# Design review: a nanobody against a Bacillus DUF2187 protein

This site asks a binder to satisfy several kinds of chemistry at once. On the DUF2187 domain-containing protein of the Bacillus cereus group, strands and loops place nonpolar side chains among amides, acids and exposed backbone. Covering the nonpolar surface is generally favorable, but polar groups buried along with it need partners to replace the water they lose.

Target sequence: MDHNTKVKLGDYVQFLYRKNSNLQLTGFVVNILQNTIVVDITEMVDIEVDDVRQVVKHGYYNKVVPTQIKNNAS

Starting nanobody: QVQLVESGGGLVQAGGSLRLSCAASRRTFNRLTIAWFRQAPGKEREFVAKINVFLGQTTYGDSVKGRFTISRDNAEYLVYLQMDSLKPEDTAVYYCAAVRAVYLDNSEENFDYWGQGTQVTVSS

In silico complex, binder last:
């Protein structure tokens, strides 16, 4: 079976908050399960959320790479 | 608690270029989404562009895509709006705005902190 999105522990991912799909959350992967990942958003959350550990289904997140210099739109 | 200071506004001929700067508070810079809005006389405030500072991801309003570029300088805690191919329709007061979240919706209500604005005038 193909690895969904090719994430590994410690990778940063971006995904929509389940309780408010207008919010994008960012965090790092702390666990990878058969159908989901667990993402820790503690560093980036500045709003009230139900849990700093978020469970996200495969296919519902994108791997992102924080970089310091981006002069072009991504 | 977040302070935003715009600079770089002025008068420019159509077809010209101008770069706006937004200086933001150093302590919170990495956690901000910083956006530019503009308001022309008699019109509602319009989303121009935003950048997620941590990730460098950018979003543009349809009227400015391909002409404007938002970017960041993390070392100086600055966000720039490079405006190229300026048109008289770009004449407006440009505001820097910020929020400590990432909303998909670009409504001005989602931004908590606002600068004072800088005038950009594009002559024919």
């Amino acid at each position: 079976m193909d690895h969904n999105t090719k994430v590994k522990l410690g990778d940063y991912v971006q995904f929509l908050y389940r309780k408010n799909s207008n919010l994008q959350l960012t965090g790092f992967v702390v666990n990878i399960l058969q159908n989901t990942i667990v993402v820790d958003i503690t560093e980036m959350v500045d709003i009230e959320v139900d849990d700093v550990r978020q469970v996200v289904k495969h296919g519902y997140y994108n791997k992102v790479v924080p970089t310091q210099i981006k002069n072009n739109a991504s | 608690q977040v302070q935003l200071v715009e600079s770089g506004g002025g008068l420019v001929q159509a077809g010209g270029s101008l770069r706006l700067s937004c200086a933001a508070s150093r302590r919170t810079f990495n956690r901000l989404t910083i956006a530019w809005f503009r308001q022309a006389p008699g019109k509602e405030r319009e989303f121009v562009a935003k950048i997620n500072v941590f990730l460098g991801q950018t979003t543009y309003g349809d009227s400015v895509k391909g002409r404007f570029t938002i970017s960041r300088d993390n070392a100086e805690y600055l966000v720039y709006l490079q405006m190229d191919s300026l048109k008289p329709e770009d004449t407006a007061v440009y505001y820097c705005a910020a929020v400590r979240a990432v909303y998909l919706d670009n409504s001005e209500e989602n931004f908590d902190y606002w600068g004072q604005g800088t005038q950009v005038t594009v002559s024919s």

Every complex described here is a computed model, and every binding outcome is a prediction drawn from such models, with nothing measured. Numbering runs sequentially along each chain and follows no antibody scheme.

At the start, the binder's CDR2 loop rests Phe54 and Leu55 on a patch formed by target Tyr12, Met44, Val64 and Pro66. CDR3 pairs its backbone with target Asn22 and Gln24, and its Arg100 forms a salt bridge with target Asp46. CDR1 and the framework add further contacts. Each design is built from and compared with the working design, the best so far.

## CDR3 and its neighbors at the polar surface

The first design carries A101G, and predicted binding is reduced. Binder Ala101 only grazes target Leu23 and Ile47, yet the glycine version has no reliably modeled placement. Such light contact explains little, though glycine may make CDR3 more flexible.

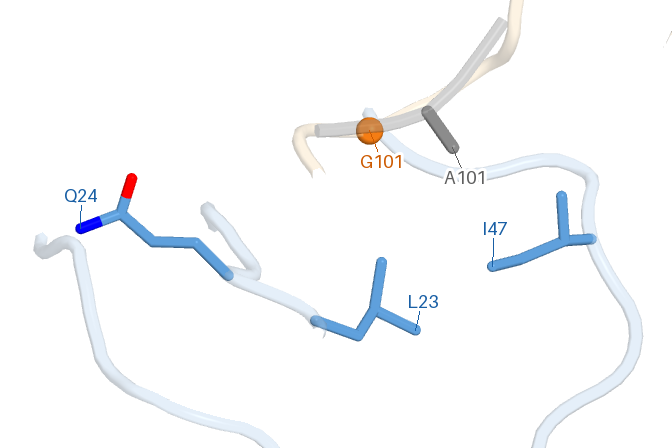
A101G beside target Leu23, Gln24 and Ile47, with the old side chain in gray, the new one in orange and target residues in blue. The close-ups each come from a single predicted structure, whose polar contacts are dashed; a bond that most other predictions lack is treated as absent in the text.

Q57L, in CDR2, is predicted to impair binding. Binder Gln57 hydrogen-bonds to Gln14 on a target strand, which a leucine side chain cannot do. The new complex is uncertain, but leaving that target amide without its partner is a plausible cost.

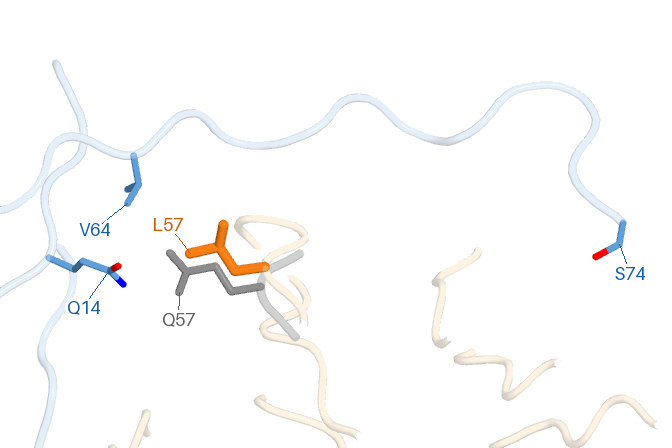
Q57L with target Gln14, Val64 and Ser74.

The combination R31L+F54Y+V102P+L104N underperforms in silico. Beforehand, binder Arg31 bonds to the backbone of target Val45, Phe54 covers the nonpolar patch, and Val102 and Leu104 pair with the backbones of target Gln24 and Asn22. No dependable arrangement emerges afterward. Proline lacks a backbone NH and could disturb the pairing, although any of these mutations might contribute.

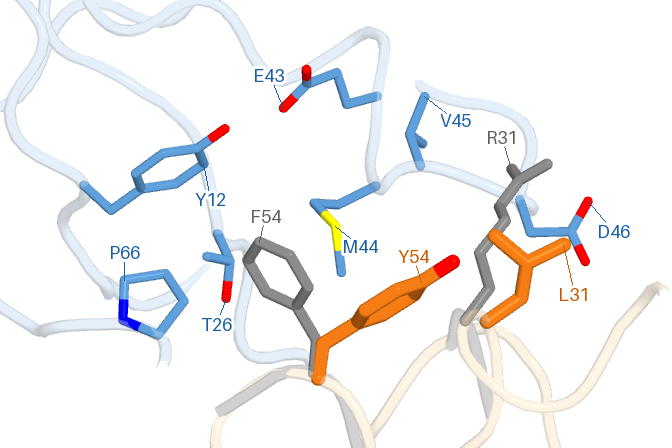
F54Y and R31L laid onto the earlier design's pose, near target Tyr12, Met44, Val45 and Pro66.

With V102Q, predicted affinity increases. Binder Gln102 keeps valine's backbone pairing and packing with target Gln24 and adds a hydrogen bond to target Gln14. The longer, polar side chain appears to reach a partner that valine cannot use. This becomes the working design.

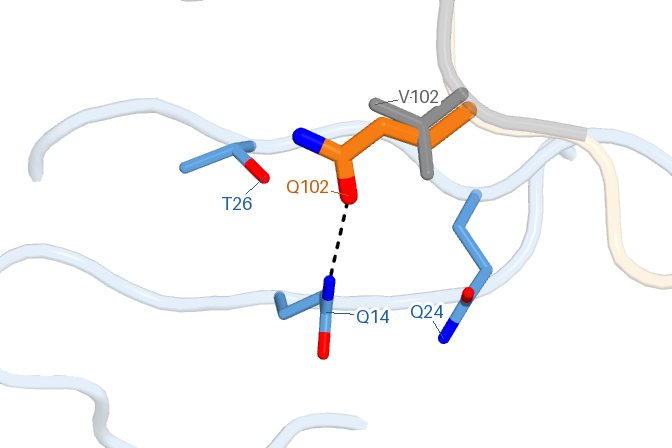
V102Q among target Gln14, Gln24 and Thr26.

## CDR2 and the patch around target Tyr12 and Pro66

R27T+F54V+Y103V+D105S is predicted to diminish binding sharply. In the working design, binder Phe54 lies against target Tyr12, Met44, Pro66 and Ile69, with its backbone bonded to target Thr67. Binder Tyr103 covers target Asn22 and Leu23, binder Asp105 bonds to that same asparagine, and Arg27 is peripheral. The variant cannot be placed with certainty. Shrinking both aromatic residues to valine probably sacrifices packing, but neither change is tested alone.

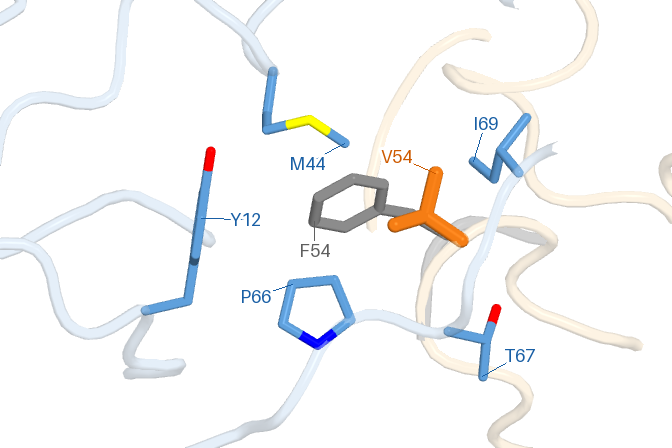
F54V superimposed on the earlier pose, with target Tyr12, Met44, Pro66, Thr67 and Ile69.

For N30Q+F54Y+D105Y+N110S, predicted binding is greatly reduced. Before the change, binder Asn30 leans on target Ile69 and binder Asn110 skims target Asn22. The design adds a hydroxyl to the ring on the nonpolar patch and replaces Asp105, a hydrogen-bonding partner of target Asn22, with a bulky aromatic. Either could be costly, and the model is too uncertain to say.

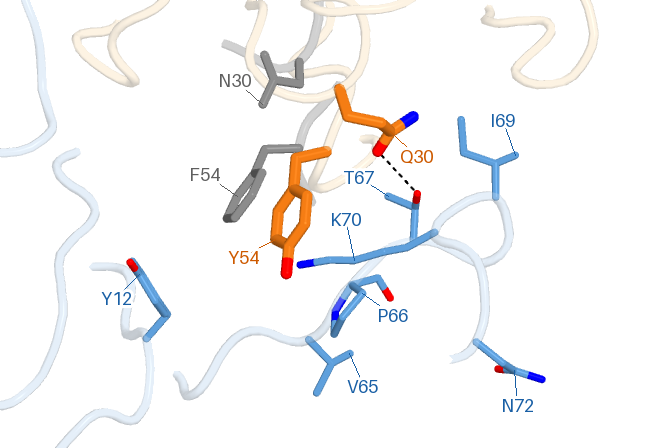
F54Y and N30Q near target Tyr12, Pro66, Thr67 and Ile69.

Pairing N52R+F54R makes predicted affinity decrease steeply. Binder Asn52 has only marginal contact with target Gln14, whereas Phe54 is central to the packing. No trustworthy complex results. A reasonable inference is that neighboring positive charges suit this largely nonpolar surface poorly, since arginine is expensive to strip of water.

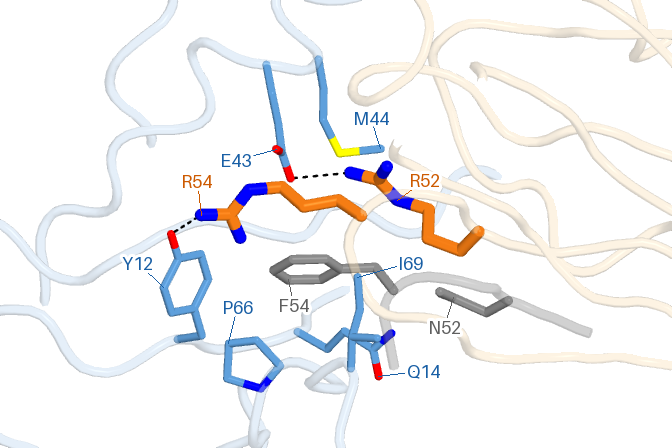
F54R and N52R with target Tyr12, Gln14, Glu43, Met44 and Pro66.

The R26Y+L55M design underperforms in silico. Binder Arg26 has no persistent target contact, while Leu55 sits against target Val64. Flexible methionine may fit there less well than branched leucine, but its position is unresolved and an effect of the CDR1 mutation cannot be excluded.

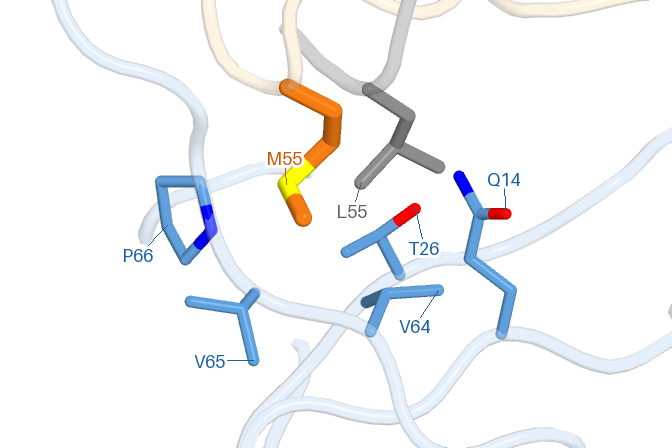
L55M beside target Thr26, Val64 and Pro66.

At the same positions, R26P+L55F is predicted to impair binding. Proline restricts the CDR1 backbone, and phenylalanine puts a broad, rigid ring where leucine meets target Val64. Without a settled model of the complex, these possible costs cannot be separated.

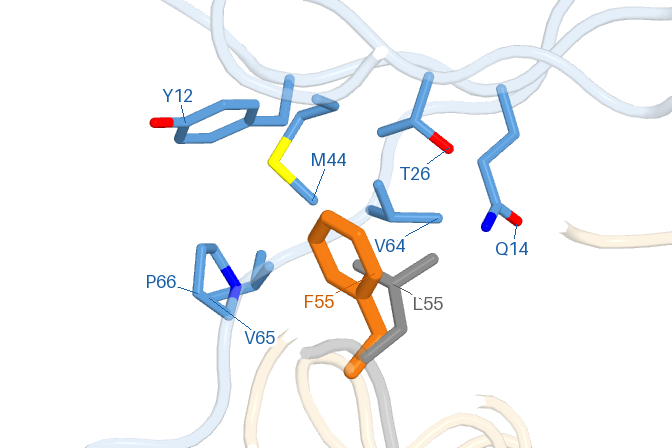
L55F with target Tyr12, Thr26, Val64 and Pro66.

F54W+L104I is predicted to boost binding. Binder Trp54 retains packing with target Tyr12 and Pro66 and backbone pairing with Thr67, while trading target Met44 and Ile69 for Thr26 and Glu43. Binder Gln102 now touches target Met44. Ile104 reproduces leucine's packing against target Leu16, Asn22 and Gln24, along with its backbone bonds. The contacts suggest that the larger indole fits the patch well, though isoleucine may share the credit. Both mutations join V102Q in the working design.

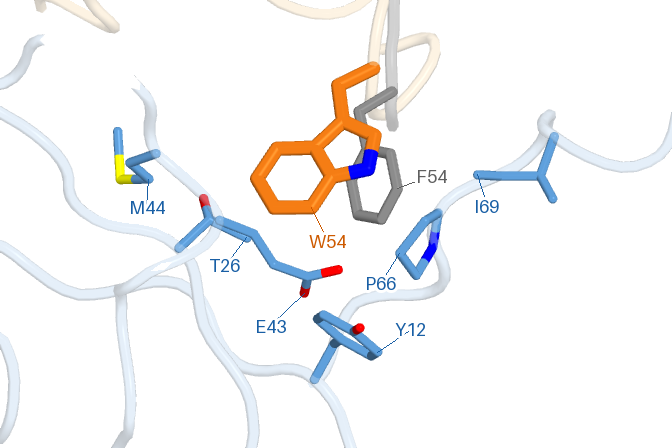
F54W among target Tyr12, Thr26, Glu43, Met44, Pro66 and Ile69.

## The lightly contacting positions

Next comes N30G+N52Y+A101G+N110M, which outperforms the working design in silico. The old residues touch the target faintly at most, and so do the new: binder Gly30 brushes target Ile69, Tyr52 target Thr26 and Met44, Gly101 target Met44 and Ile47, and Met110 target Asn22.

The clearer changes lie elsewhere. Binder Arg31 gains a salt bridge with target Glu43, while Arg100 loses packing against target Asp46, and Gln102 loses its contacts with target Thr26 and Met44. The loops may settle differently, but the contacts identify no single cause. All four mutations are carried forward, including A101G, which is unfavorable alone in the starting design. Its cost may depend on context or simply be outweighed.

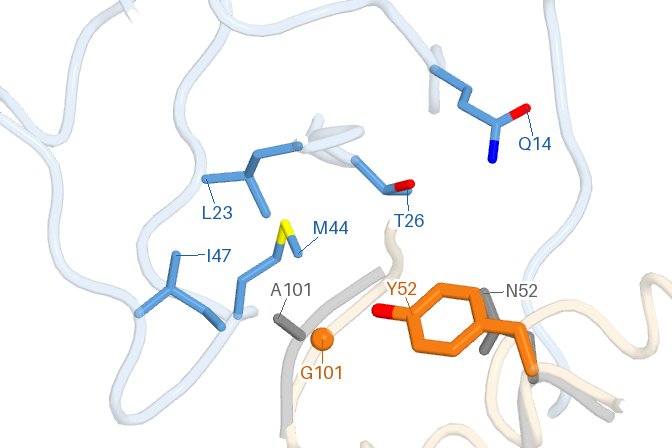
A101G and N52Y near target Gln14, Leu23, Thr26, Met44 and Ile47.

## CDR2 and CDR1 along the target's C-terminal stretch

With L55F alone on this background, predicted binding is strongly reduced. Binder Leu55 contacts target Thr26, Val64 and Pro66, and phenylalanine extends this to Tyr12 and Val65. Binder Gln102 also gains a hydrogen bond to target Gln24. However, Trp54 loses its packing against target Pro66 and its backbone pairing with Thr67, and binder Arg72 loses its hydrogen bond to that threonine. The larger ring seems to gain its contacts by displacing more valuable ones.

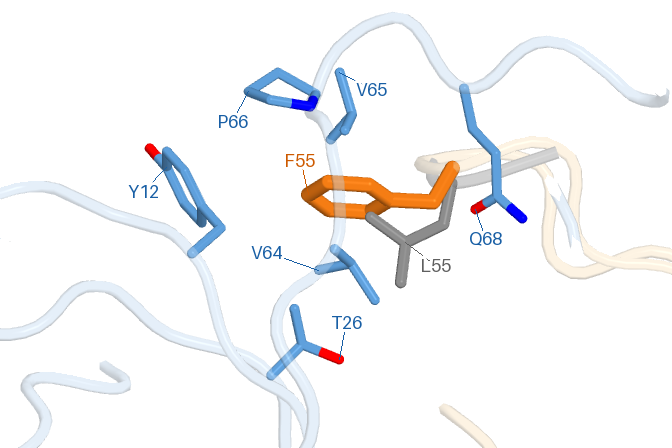
L55F with the old binder laid onto the new pose, showing target Tyr12, Thr26, Val64, Val65 and Pro66.

R26L+L55D+Q57E+Q102H underperforms by a wide margin in silico. Binder Arg26 merely skirts target Asn72, but Leu55 occupies nonpolar surface, and Gln57 and Gln102 both bond to target Gln14. The variant finds no convincing placement. Burying an aspartate and altering both glutamines are likely liabilities, though their shares are unknown.

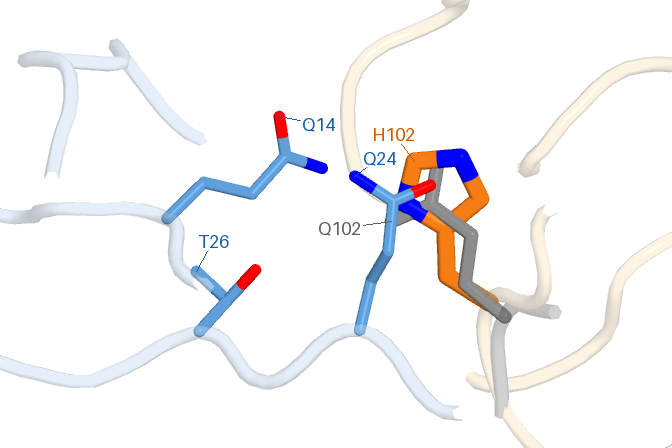
Q102H overlaid on the earlier pose, with target Gln14, Gln24 and Thr26.

When G30Y is introduced, predicted affinity decreases. Tyrosine packs against target Thr67 and Ile69, where glycine hardly makes contact. Neighboring binder Arg31 gains packing with target Val45 but gives up its salt bridge and backbone hydrogen bond to target Glu43, and binder Asn74 leaves target Ile69. The added packing apparently does not repay those losses.

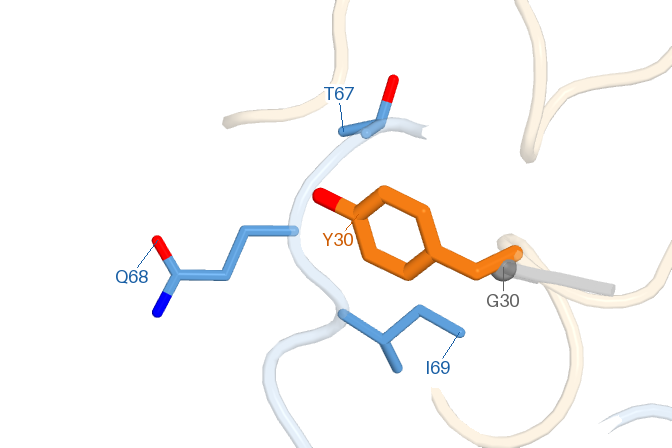
G30Y beside target Thr67, Gln68 and Ile69.

## CDR3 around target Asn22 and Asp46

G30E+L55Y+R100S+I104L is predicted to impair binding severely. Serine cannot preserve the salt bridge from binder Arg100 to target Asp46, and Tyr55 may crowd CDR2 as phenylalanine seems to. Glu30 adds charge near target Ile69. Leu104 is a less likely culprit, since it makes the same contacts as isoleucine in earlier designs. These remain inferences, as the new geometry is undetermined.

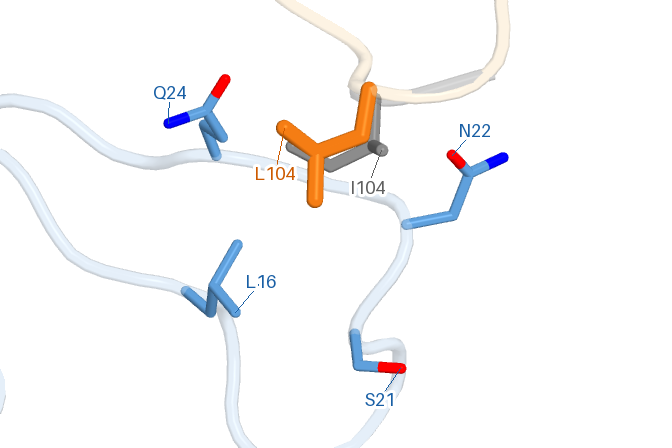
I104L placed on the earlier pose, with target Leu16, Ser21, Asn22 and Gln24.

Under R26Y+I104Y, predicted affinity decreases greatly. Binder Tyr104 keeps the backbone hydrogen bonds to target Asn22 but loses isoleucine's packing against target Leu16, Asn22 and Gln24. Binder position 26 loses only a glancing contact with target Asn72. This points toward a poor fit for the ring at 104, although that mutation is not isolated.

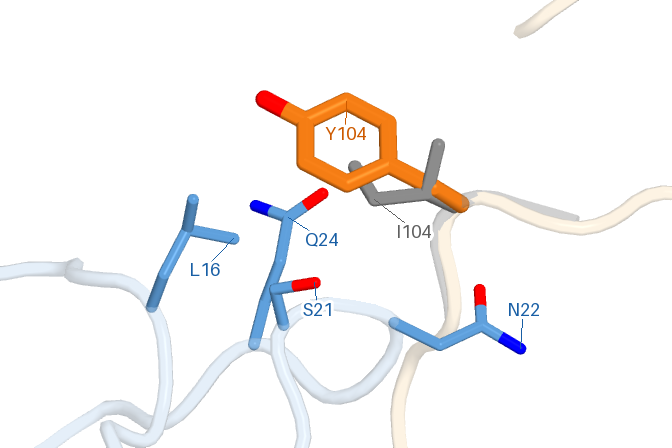
I104Y near target Leu16, Ser21, Asn22 and Gln24.

The Y52L+G101R+Y103F+D105E design is predicted to diminish binding substantially. Beforehand, binder Tyr52 and Gly101 lie loosely by target Met44, Tyr103 rests on target Asn22 and Leu23, and the backbone of Asp105 bonds to target Asn22. Arginine may be hard to accommodate in place of glycine, but no reliable structure is available to explain the loss.

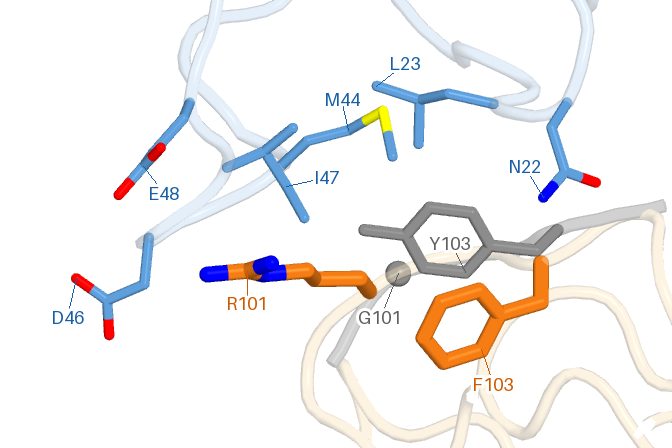
Y103F and G101R laid onto the earlier pose, with target Asn22, Leu23, Met44, Asp46 and Ile47.

## The interface as a whole

The best design overall carries N30G+N52Y+F54W+A101G+V102Q+L104I+N110M. Its predicted binding is greatly improved over the starting nanobody, and its interface is modeled with confidence.

Final sequence: QVQLVESGGGLVQAGGSLRLSCAASRRTFGRLTIAWFRQAPGKEREFVAKIYVWLGQTTYGDSVKGRFTISRDNAEYLVYLQMDSLKPEDTAVYYCAAVRGQYIDNSEEMFDYWGQGTQVTVSS

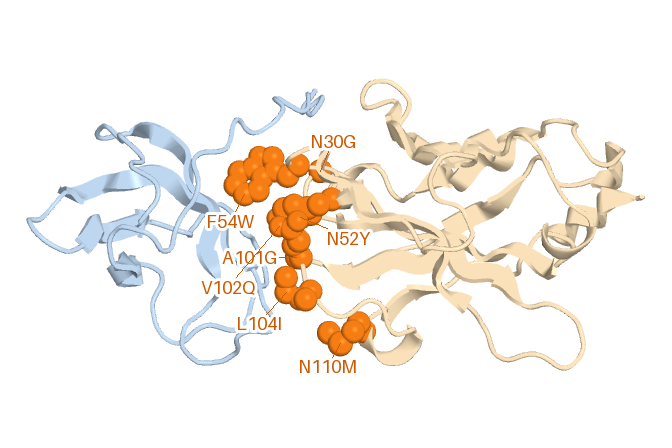
The whole final complex, with the target in pale blue, the binder in pale orange and side chains that differ from the start as orange spheres.

In CDR2, the predictions favor a large aromatic residue beside a smaller aliphatic one. Binder Trp54 covers target Tyr12 and Pro66 while its backbone bonds to target Thr67, and Leu55 fills the adjoining space at target Val64. In CDR3, they favor backbone pairing with target Asn22 and Gln24, supported by Tyr103 and a branched aliphatic residue, isoleucine or leucine, at 104.

Around this packing, the favored design matches the target's polar groups. Binder Gln57 and Gln102 supply amides for target Gln14, and binder Arg31 and Arg100 meet target Glu43 and Asp46, respectively. Framework Arg72, Asn74 and Tyr77 contact target Thr67, Ile69 and Lys70, though no design tests their importance.

The predictions argue against an aromatic ring at binder position 55, leucine at 57 and tyrosine at 30. Less directly, because the evidence comes from combined mutations, they disfavor charge at 54 or 55, a small residue at 54 and tyrosine at 104. Added bulk appears worthwhile on this target only where the nearby backbone pairing, packing and salt bridges largely survive it.